Substitutions in a nanobody against a metal-sensitive transcriptional regulator

The surface this nanobody covers is almost entirely helical, with charged, polar and small residues lying side by side. It belongs to a metal-sensitive transcriptional regulator from Lactobacillaceae, and the sequence may be just one domain of that protein. All structures and binding outcomes here are computed, and none has been checked by experiment.

Target: MVQTTANQLKNRLRRADGQLQGILKMVDEGRDCQEILTQLAAVRSGVERMMGVVVAENVKQCVVDESLTAEQQARLQSALDLVVKTH

Starting nanobody: QVQLQESGGGLVQAGGSLRLSCAASGTTSGITEMGWYRQAPGKEREFVAAIYVADGTNYADSVKGRFTISRDNAKNTVYLQMNSLKPEDTAVYYCAVEKFDGSTLRSYDYWGQGTQVTVSS

Folding the sequences together gives this model.
């Protein structure tokens, strides 16, 4: 994984971590269910974007390499399947 | 639509302090994150600090222990207290807000215009 992509992923992970910590506090405070649902949906949206970042990097790596092993082909297919499921 | 106005930048000597402010206006319901990023000339914009629901916080390693993010919910304003400033902290500091839209089930980022912070040795 190239450094620029790794930095993007780390930033998104940091965001998800902070959001989840906030949600834990909301639960302890007895916050309204709709407020909690809104925050959980934001975390889900961020995870979907993170998966897109990883899939895009994996596709780029496969294209650059010109030839794929059976293992690399299986990893590419698994990543593409995840992108489809998150749309 | 969220509009962001930063203030508090300026020139300061190394070891000094500054406090940045960012006021959010417009449709501010659904905000899930308020935070600060910075960009030095010729470098990528980088994360500095963020505050979340129930005042959870995250900081970049390079600023931990020196910078403190806080929020005034009544004013929809986020603050960044920057202490023990170093020349390496010189950058344009951008306020950013993430807002979740329940109708699209997507999050959107809004950015301020930025405020210059210059730390001289």
């Amino acid at each position: 994984m190239v450094q620029t992509t790794a930095n993007q992923l780390k930033n998104r992970l940091r965001r998800a971590d902070g959001q989840l910590q906030g949600i834990l506090k909301m639960v302890d405070e007895g916050r309204d269910c709709q407020e909690i649902l809104t925050q959980l949906a934001a975390v889900r949206s961020g995870v979907e974007r993170m998966m897109g970042v990883v899939v895009a990097e994996n596709v780029k790596q496969c294209v650059v390499d010109e030839s794929l092993t059976a293992e690399q082909q299986a990893r590419l297919q698994s990543a593409l399947d995840l992108v489809v499921k998150t749309h | 639509q969220v509009q962001l106005q930063e203030s508090g930048g300026g020139l300061v000597q190394a070891g000094g302090s500054l406090r940045l402010s960012c006021a959010a206006s417009g449709t501010t319901s659904g905000i899930t994150e308020m935070g600060w990023y910075r960009q030095a000339p010729g470098k990528e914009r980088e994360f500095v600090a963020a505050i979340y629901v129930a005042d959870g916080t995250n900081y970049a390693d390079s600023v931990k222990g020196r910078f403190t993010i806080s929020r005034d919910n009544a004013k929809n304003t986020v603050y960044l207290q920057m202490n023990s400033l170093k020349p390496e902290d010189t950058a344009v500091y951008y306020c950013a807000v993430e807002k979740f839209d329940g109708s699209t089930l997507r999050s959107y980022d809004y950015w301020g215009q930025g405020t210059q912070v210059t730390v001289s040795s």

Numbering runs sequentially along each chain and follows no antibody scheme. Each mutant is made from the incumbent, the best design so far, and compared with it. The starting design has no reliably modelled position on the target.

Gly102Trp, in CDR3, is likely to benefit binding relative to the starting design. The nanobody now settles into a definite pose, with the indole lying against the target's Leu37, Thr38 and Ala41 and hydrogen bonding to Thr38. Glycine has no side chain to offer this fairly nonpolar patch, so the large ring plausibly supplies an anchor. This mutant becomes the incumbent.

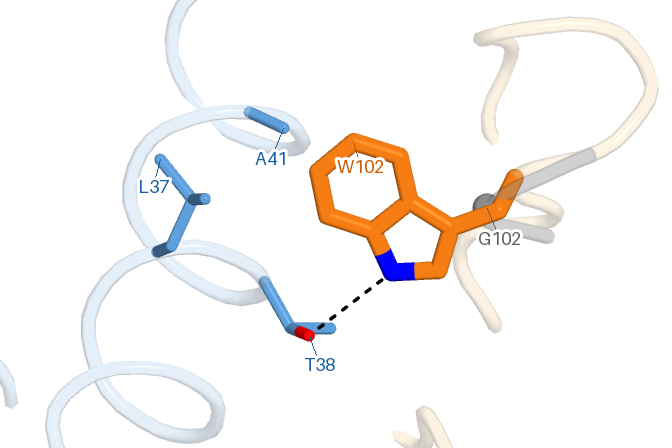
Gly102Trp beside the target's Leu37, Thr38 and Ala41, with the old side chain gray, the new one orange and target residues blue. Each close-up shows one of several predicted models, with close polar atoms joined by dashes; the text follows the consensus of the predictions, so the two can differ.

If you make Tyr52Phe in CDR2, predicted binding drops sharply. The tyrosine hydrogen bonds to the target's Arg14 and rests on Arg15, Gly18 and Gln19, whereas the mutant cannot be placed with confidence. Only the hydroxyl has been removed, which suggests that its hydrogen bond helps hold the pose together.

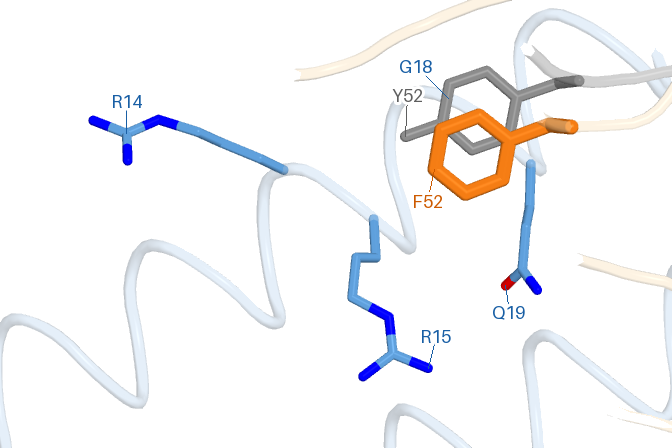
Tyr52Phe with the target's Arg14, Arg15, Gly18 and Gln19.

If Gly56Val is applied, also in CDR2, binding is expected to rise a great deal. Glycine only grazes the target's Lys25, while valine sits against Gln21, Gly22 and Lys25. A glycine in a target helix leaves a shallow hollow, and a compact branched side chain probably fills it well. Val56 joins Trp102 in the incumbent.

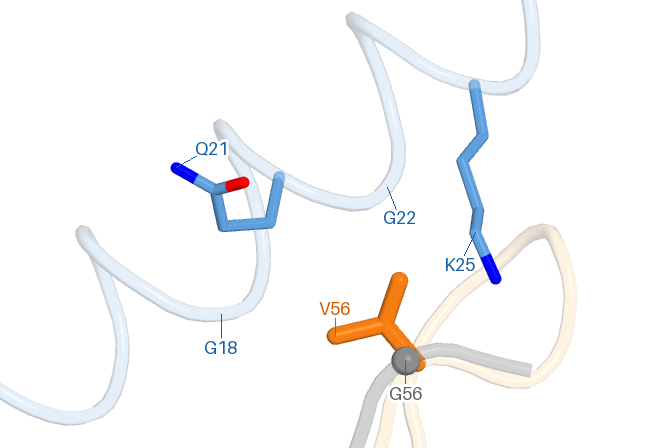
Gly56Val with the target's Gly18, Gln21, Gly22 and Lys25.

Val56Leu is likely to be very detrimental to binding. Leucine keeps the target's Gln21 and Gly22 but loses Lys25. Elsewhere, the backbone hydrogen bond from the binder's Ile31 to the target's Gln39 disappears, along with packing by the binder's Asn58 and Arg106. The longer side chain seems to shift the nanobody, so shape matters here as well as hydrophobicity.

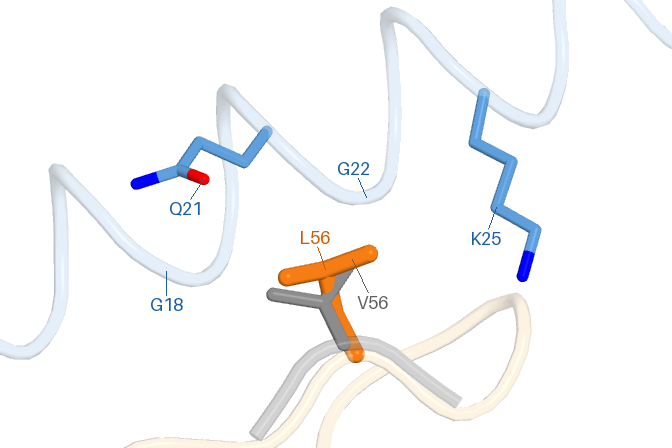
Val56Leu with the target's Gly18, Gln21, Gly22 and Lys25.

Make Tyr52Gln and predicted binding falls a long way. Glutamine hydrogen bonds to the backbone of the target's Arg15 and Gln19 but gives up the bond to Arg14 and much of the ring's packing. The binder's Glu33 also loses its salt bridge to that arginine, and new contacts from framework residues Tyr37 and Phe47 do not compensate. Polarity alone is apparently insufficient.

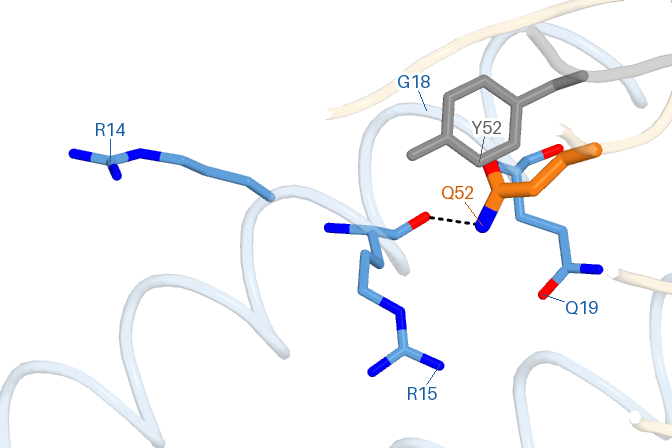
Tyr52Gln with the target's Arg14, Arg15, Gly18 and Gln19.

With Phe100Pro applied to CDR3, binding is expected to go down steeply. Phenylalanine covers the target's Thr38, Ala41 and Ala42, while proline just brushes Thr38. The binder's Glu33 and Tyr37 also lose their bonds to the target's Arg14. Proline has little reach and restricts the backbone, and either could be responsible.

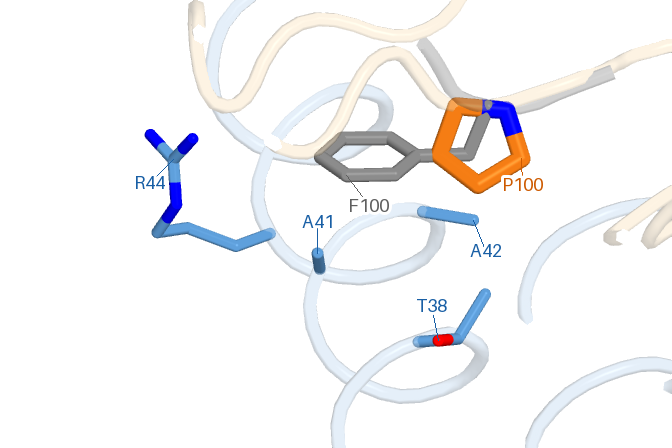
Phe100Pro with the target's Thr38, Ala41, Ala42 and Arg44.

Glu33Lys, in CDR1, is likely to do great harm to binding. The glutamate forms salt bridges with the target's Arg14 and Arg15, and with lysine no dependable pose emerges. The natural reading is that attraction to these arginines has turned into repulsion.

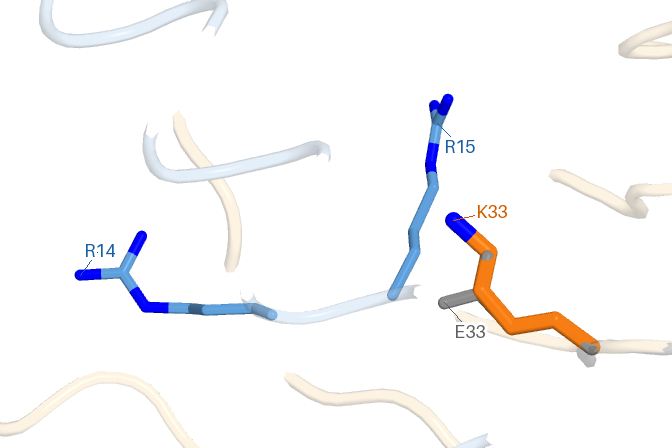
Glu33Lys with the target's Arg14 and Arg15.

If you make Tyr52Arg, modelled binding goes far down. The tyrosine's fit against the target's Arg14, Arg15, Gly18 and Gln19 gives way to an uncertain placement. Positive charge is probably unwelcome here, though neutral replacements also fare badly, so losing tyrosine may be explanation enough.

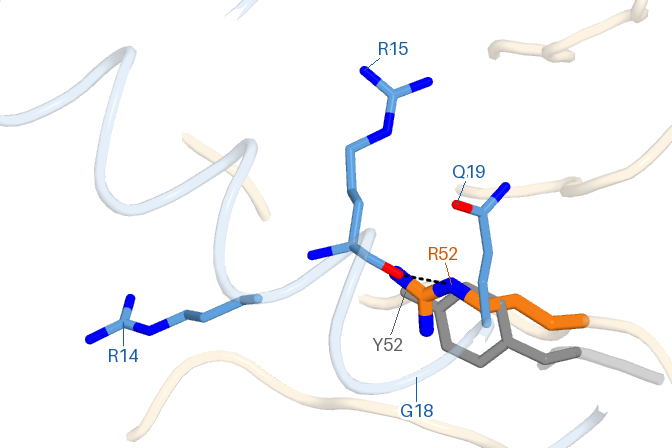
Tyr52Arg with the target's Arg14, Arg15, Gly18 and Gln19.

If Ser107Arg is applied to CDR3, binding is predicted to decline sharply. The serine's backbone hydrogen bonds to the target's Ser45. Arginine instead leans on Ala42 and Ser45 and brings its charge close to the target's Arg12 and Arg15, while the binder's Leu105 loses its backbone bond to the target's Arg44. Repulsion and bulk may both be unsettling the loop.

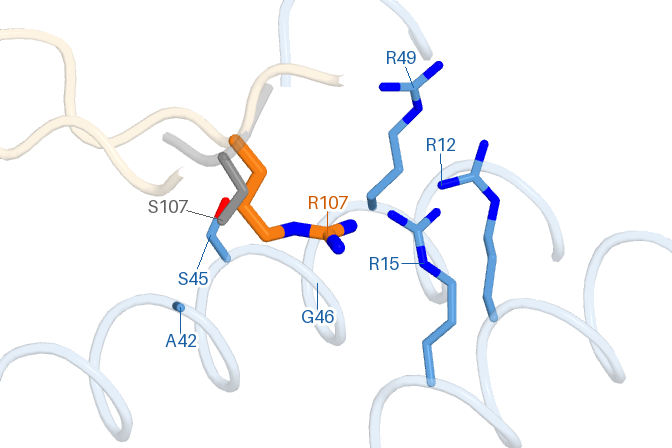
Ser107Arg with the target's Arg12, Arg15, Ala42, Ser45, Gly46 and Arg49.

Thr32Gln, in CDR1, is likely to leave binding much weaker than the incumbent's. Threonine nestles against the target's Gln39 and Ala42, but glutamine only skims them and the nearby Gln19 and Thr38. The neighboring Ile31 loses its backbone bond to the target's Gln39, and polar contacts gained elsewhere do not rescue the design. This spot seems to suit a short side chain.

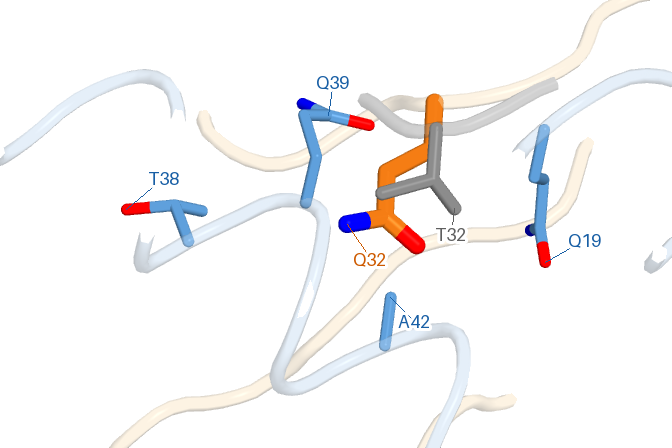
Thr32Gln with the target's Gln19, Thr38, Gln39 and Ala42.

Make Tyr52Leu and predicted binding drops heavily. Leucine has neither the flat ring that lies over the target's Gly18 nor the hydroxyl that reaches Arg14, and no convincing pose results. Hydrophobic bulk appears to be a poor substitute.

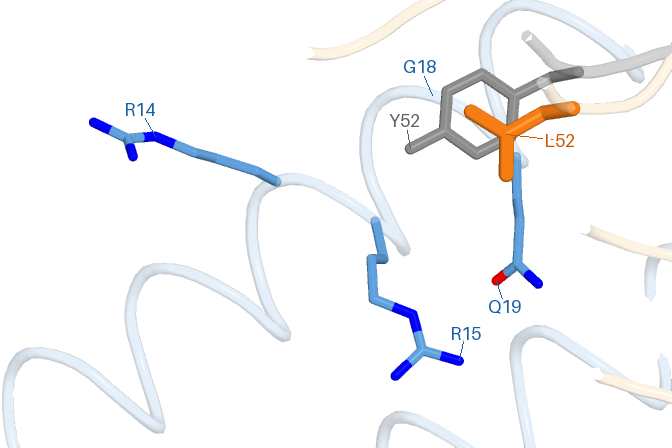
Tyr52Leu with the target's Arg14, Arg15, Gly18 and Gln19.

With Val53Tyr applied to CDR2, binding is expected to go down. Valine touches the target's Gly22, Met26 and Gln39. Tyrosine trades Gln39 for packing and hydrogen bonds with the target's Glu29 and Arg31. That looks attractive locally, but the binder's Ile31 lets go of Gln39, and its Glu33 and Tyr37 lose their bonds to Arg14. Fitting the ring probably displaces more valuable interactions.

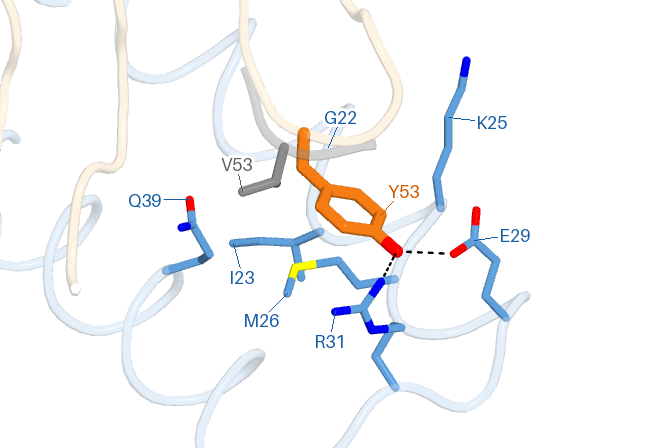
Val53Tyr with the target's Gly22, Ile23, Lys25, Met26, Glu29, Arg31 and Gln39.

Asp109Phe, in CDR3, is likely to be strongly detrimental to binding. Aspartate forms a salt bridge with the target's Arg15, which phenylalanine merely lies against. The binder's Glu98 loses its own salt bridge and packing with that arginine too, so the ring seems to disrupt a whole cluster of paired charges.

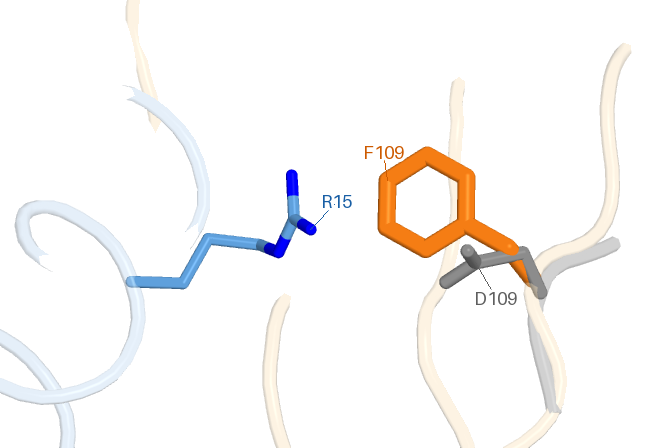
Asp109Phe with the target's Arg15.

If you make Phe100Met, predicted binding stays about where it is. Methionine still covers the target's Thr38 and Ala41, though not Ala42. Elsewhere the binder's Trp102 loses its hydrogen bond while its Thr32 and Ser107 gain others. A sizeable nonpolar side chain seems sufficient, aromatic or not. The incumbent keeps Phe100.

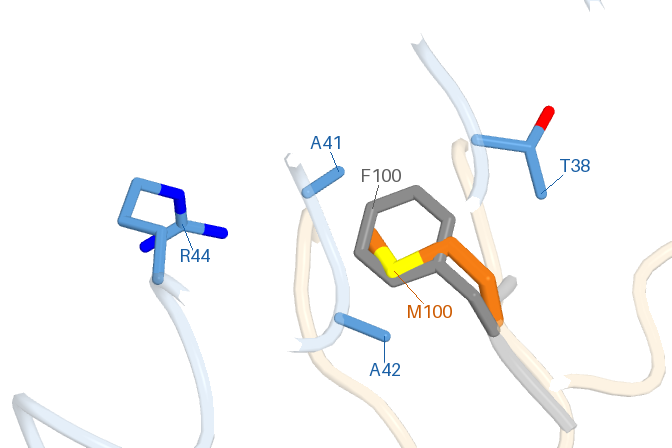
Phe100Met with the target's Thr38, Ala41, Ala42 and Arg44.

If Asp109Gly is applied, binding is expected to weaken. The salt bridge to the target's Arg15 goes, and glycine makes no lasting contact in its place. The setback is smaller than with phenylalanine, perhaps because the binder's Glu98 keeps its salt bridge this time. Both results point to a useful negative charge at this position.

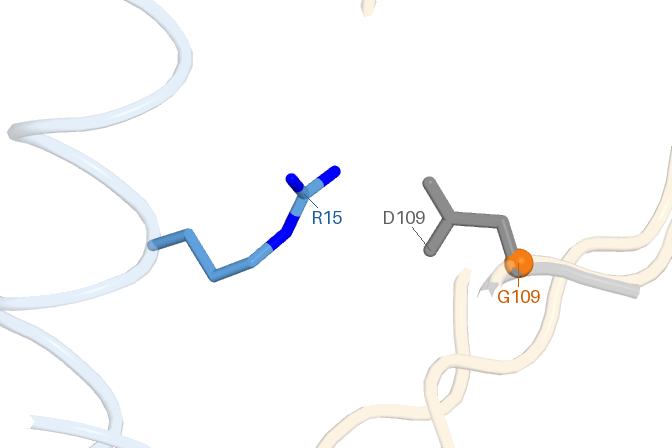
Asp109Gly with the target's Arg15.

Trp102Tyr is likely to be roughly neutral for binding. Tyrosine keeps the packing and hydrogen bond with the target's Thr38 but no longer reaches Leu37 or Ala41. An aromatic ring with a hydrogen bond donor, engaged with Thr38, may therefore be most of what is needed. Trp102 stays.

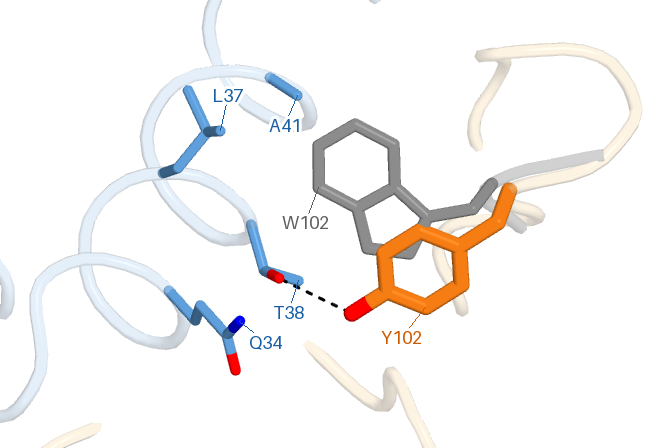
Trp102Tyr with the target's Gln34, Leu37, Thr38 and Ala41.

Make Tyr52Thr and modelled binding falls far below the incumbent's. Of the tyrosine's partners on the target, threonine retains only Gln19, and the binder's Glu33 loses its salt bridge to Arg14. Threonine does have a hydroxyl, but presumably on too short a side chain to do the same job.

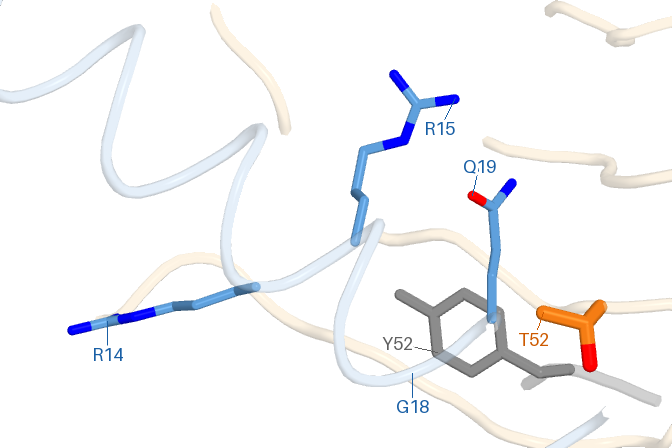
Tyr52Thr with the target's Arg14, Arg15, Gly18 and Gln19.

If Asn58Lys is applied to CDR2, binding is predicted to go up. Asparagine touches just the target's Arg14. Lysine keeps that contact, extends over Gly18 and Asp17, and forms a salt bridge with Asp17, while the binder's Thr32 gains a backbone hydrogen bond to the target's Gln19. Positive charge probably works here, despite the nearby arginine, because it has an acidic partner. This mutant becomes the incumbent.

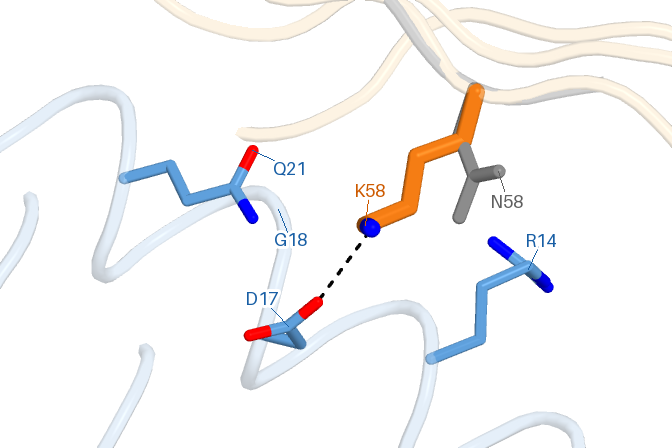
Asn58Lys with the target's Arg14, Asp17, Gly18 and Gln21.

The best design overall is Gly56Val/Asn58Lys/Gly102Trp. It is predicted to bind far better than the starting nanobody, although confidence in its modelled interface is only moderate.

Final nanobody: QVQLQESGGGLVQAGGSLRLSCAASGTTSGITEMGWYRQAPGKEREFVAAIYVADVTKYADSVKGRFTISRDNAKNTVYLQMNSLKPEDTAVYYCAVEKFDWSTLRSYDYWGQGTQVTVSS

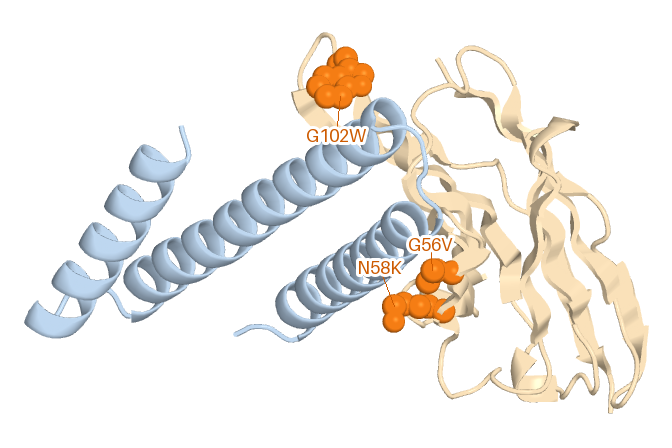
The whole final complex, with the target pale blue, the binder pale orange and the side chains that differ from the start as orange spheres.

The predictions favor a binder built around the target's Arg14 and Arg15. On the nanobody, that means acidic side chains at 33 and 109, supported by Glu98, and tyrosine at 52, where the ring and hydroxyl both seem necessary. They also favor lysine at 58 to reach the target's Asp17, and compact side chains, Thr32, Val53 and Val56, against the surface around the target's Gly22 and Gln39. The target's Thr38 and Ala41 patch is more forgiving, accepting phenylalanine or methionine at binder position 100 and tryptophan or tyrosine at 102.

The same predictions argue against replacing the binder's Tyr52, removing its charge at 109, putting positive charge at 33 or 107, placing proline at 100, or enlarging the snug side chains at 32, 53 and 56. They give little reward for a new contact that costs the established bonds to the target's arginines and Gln39.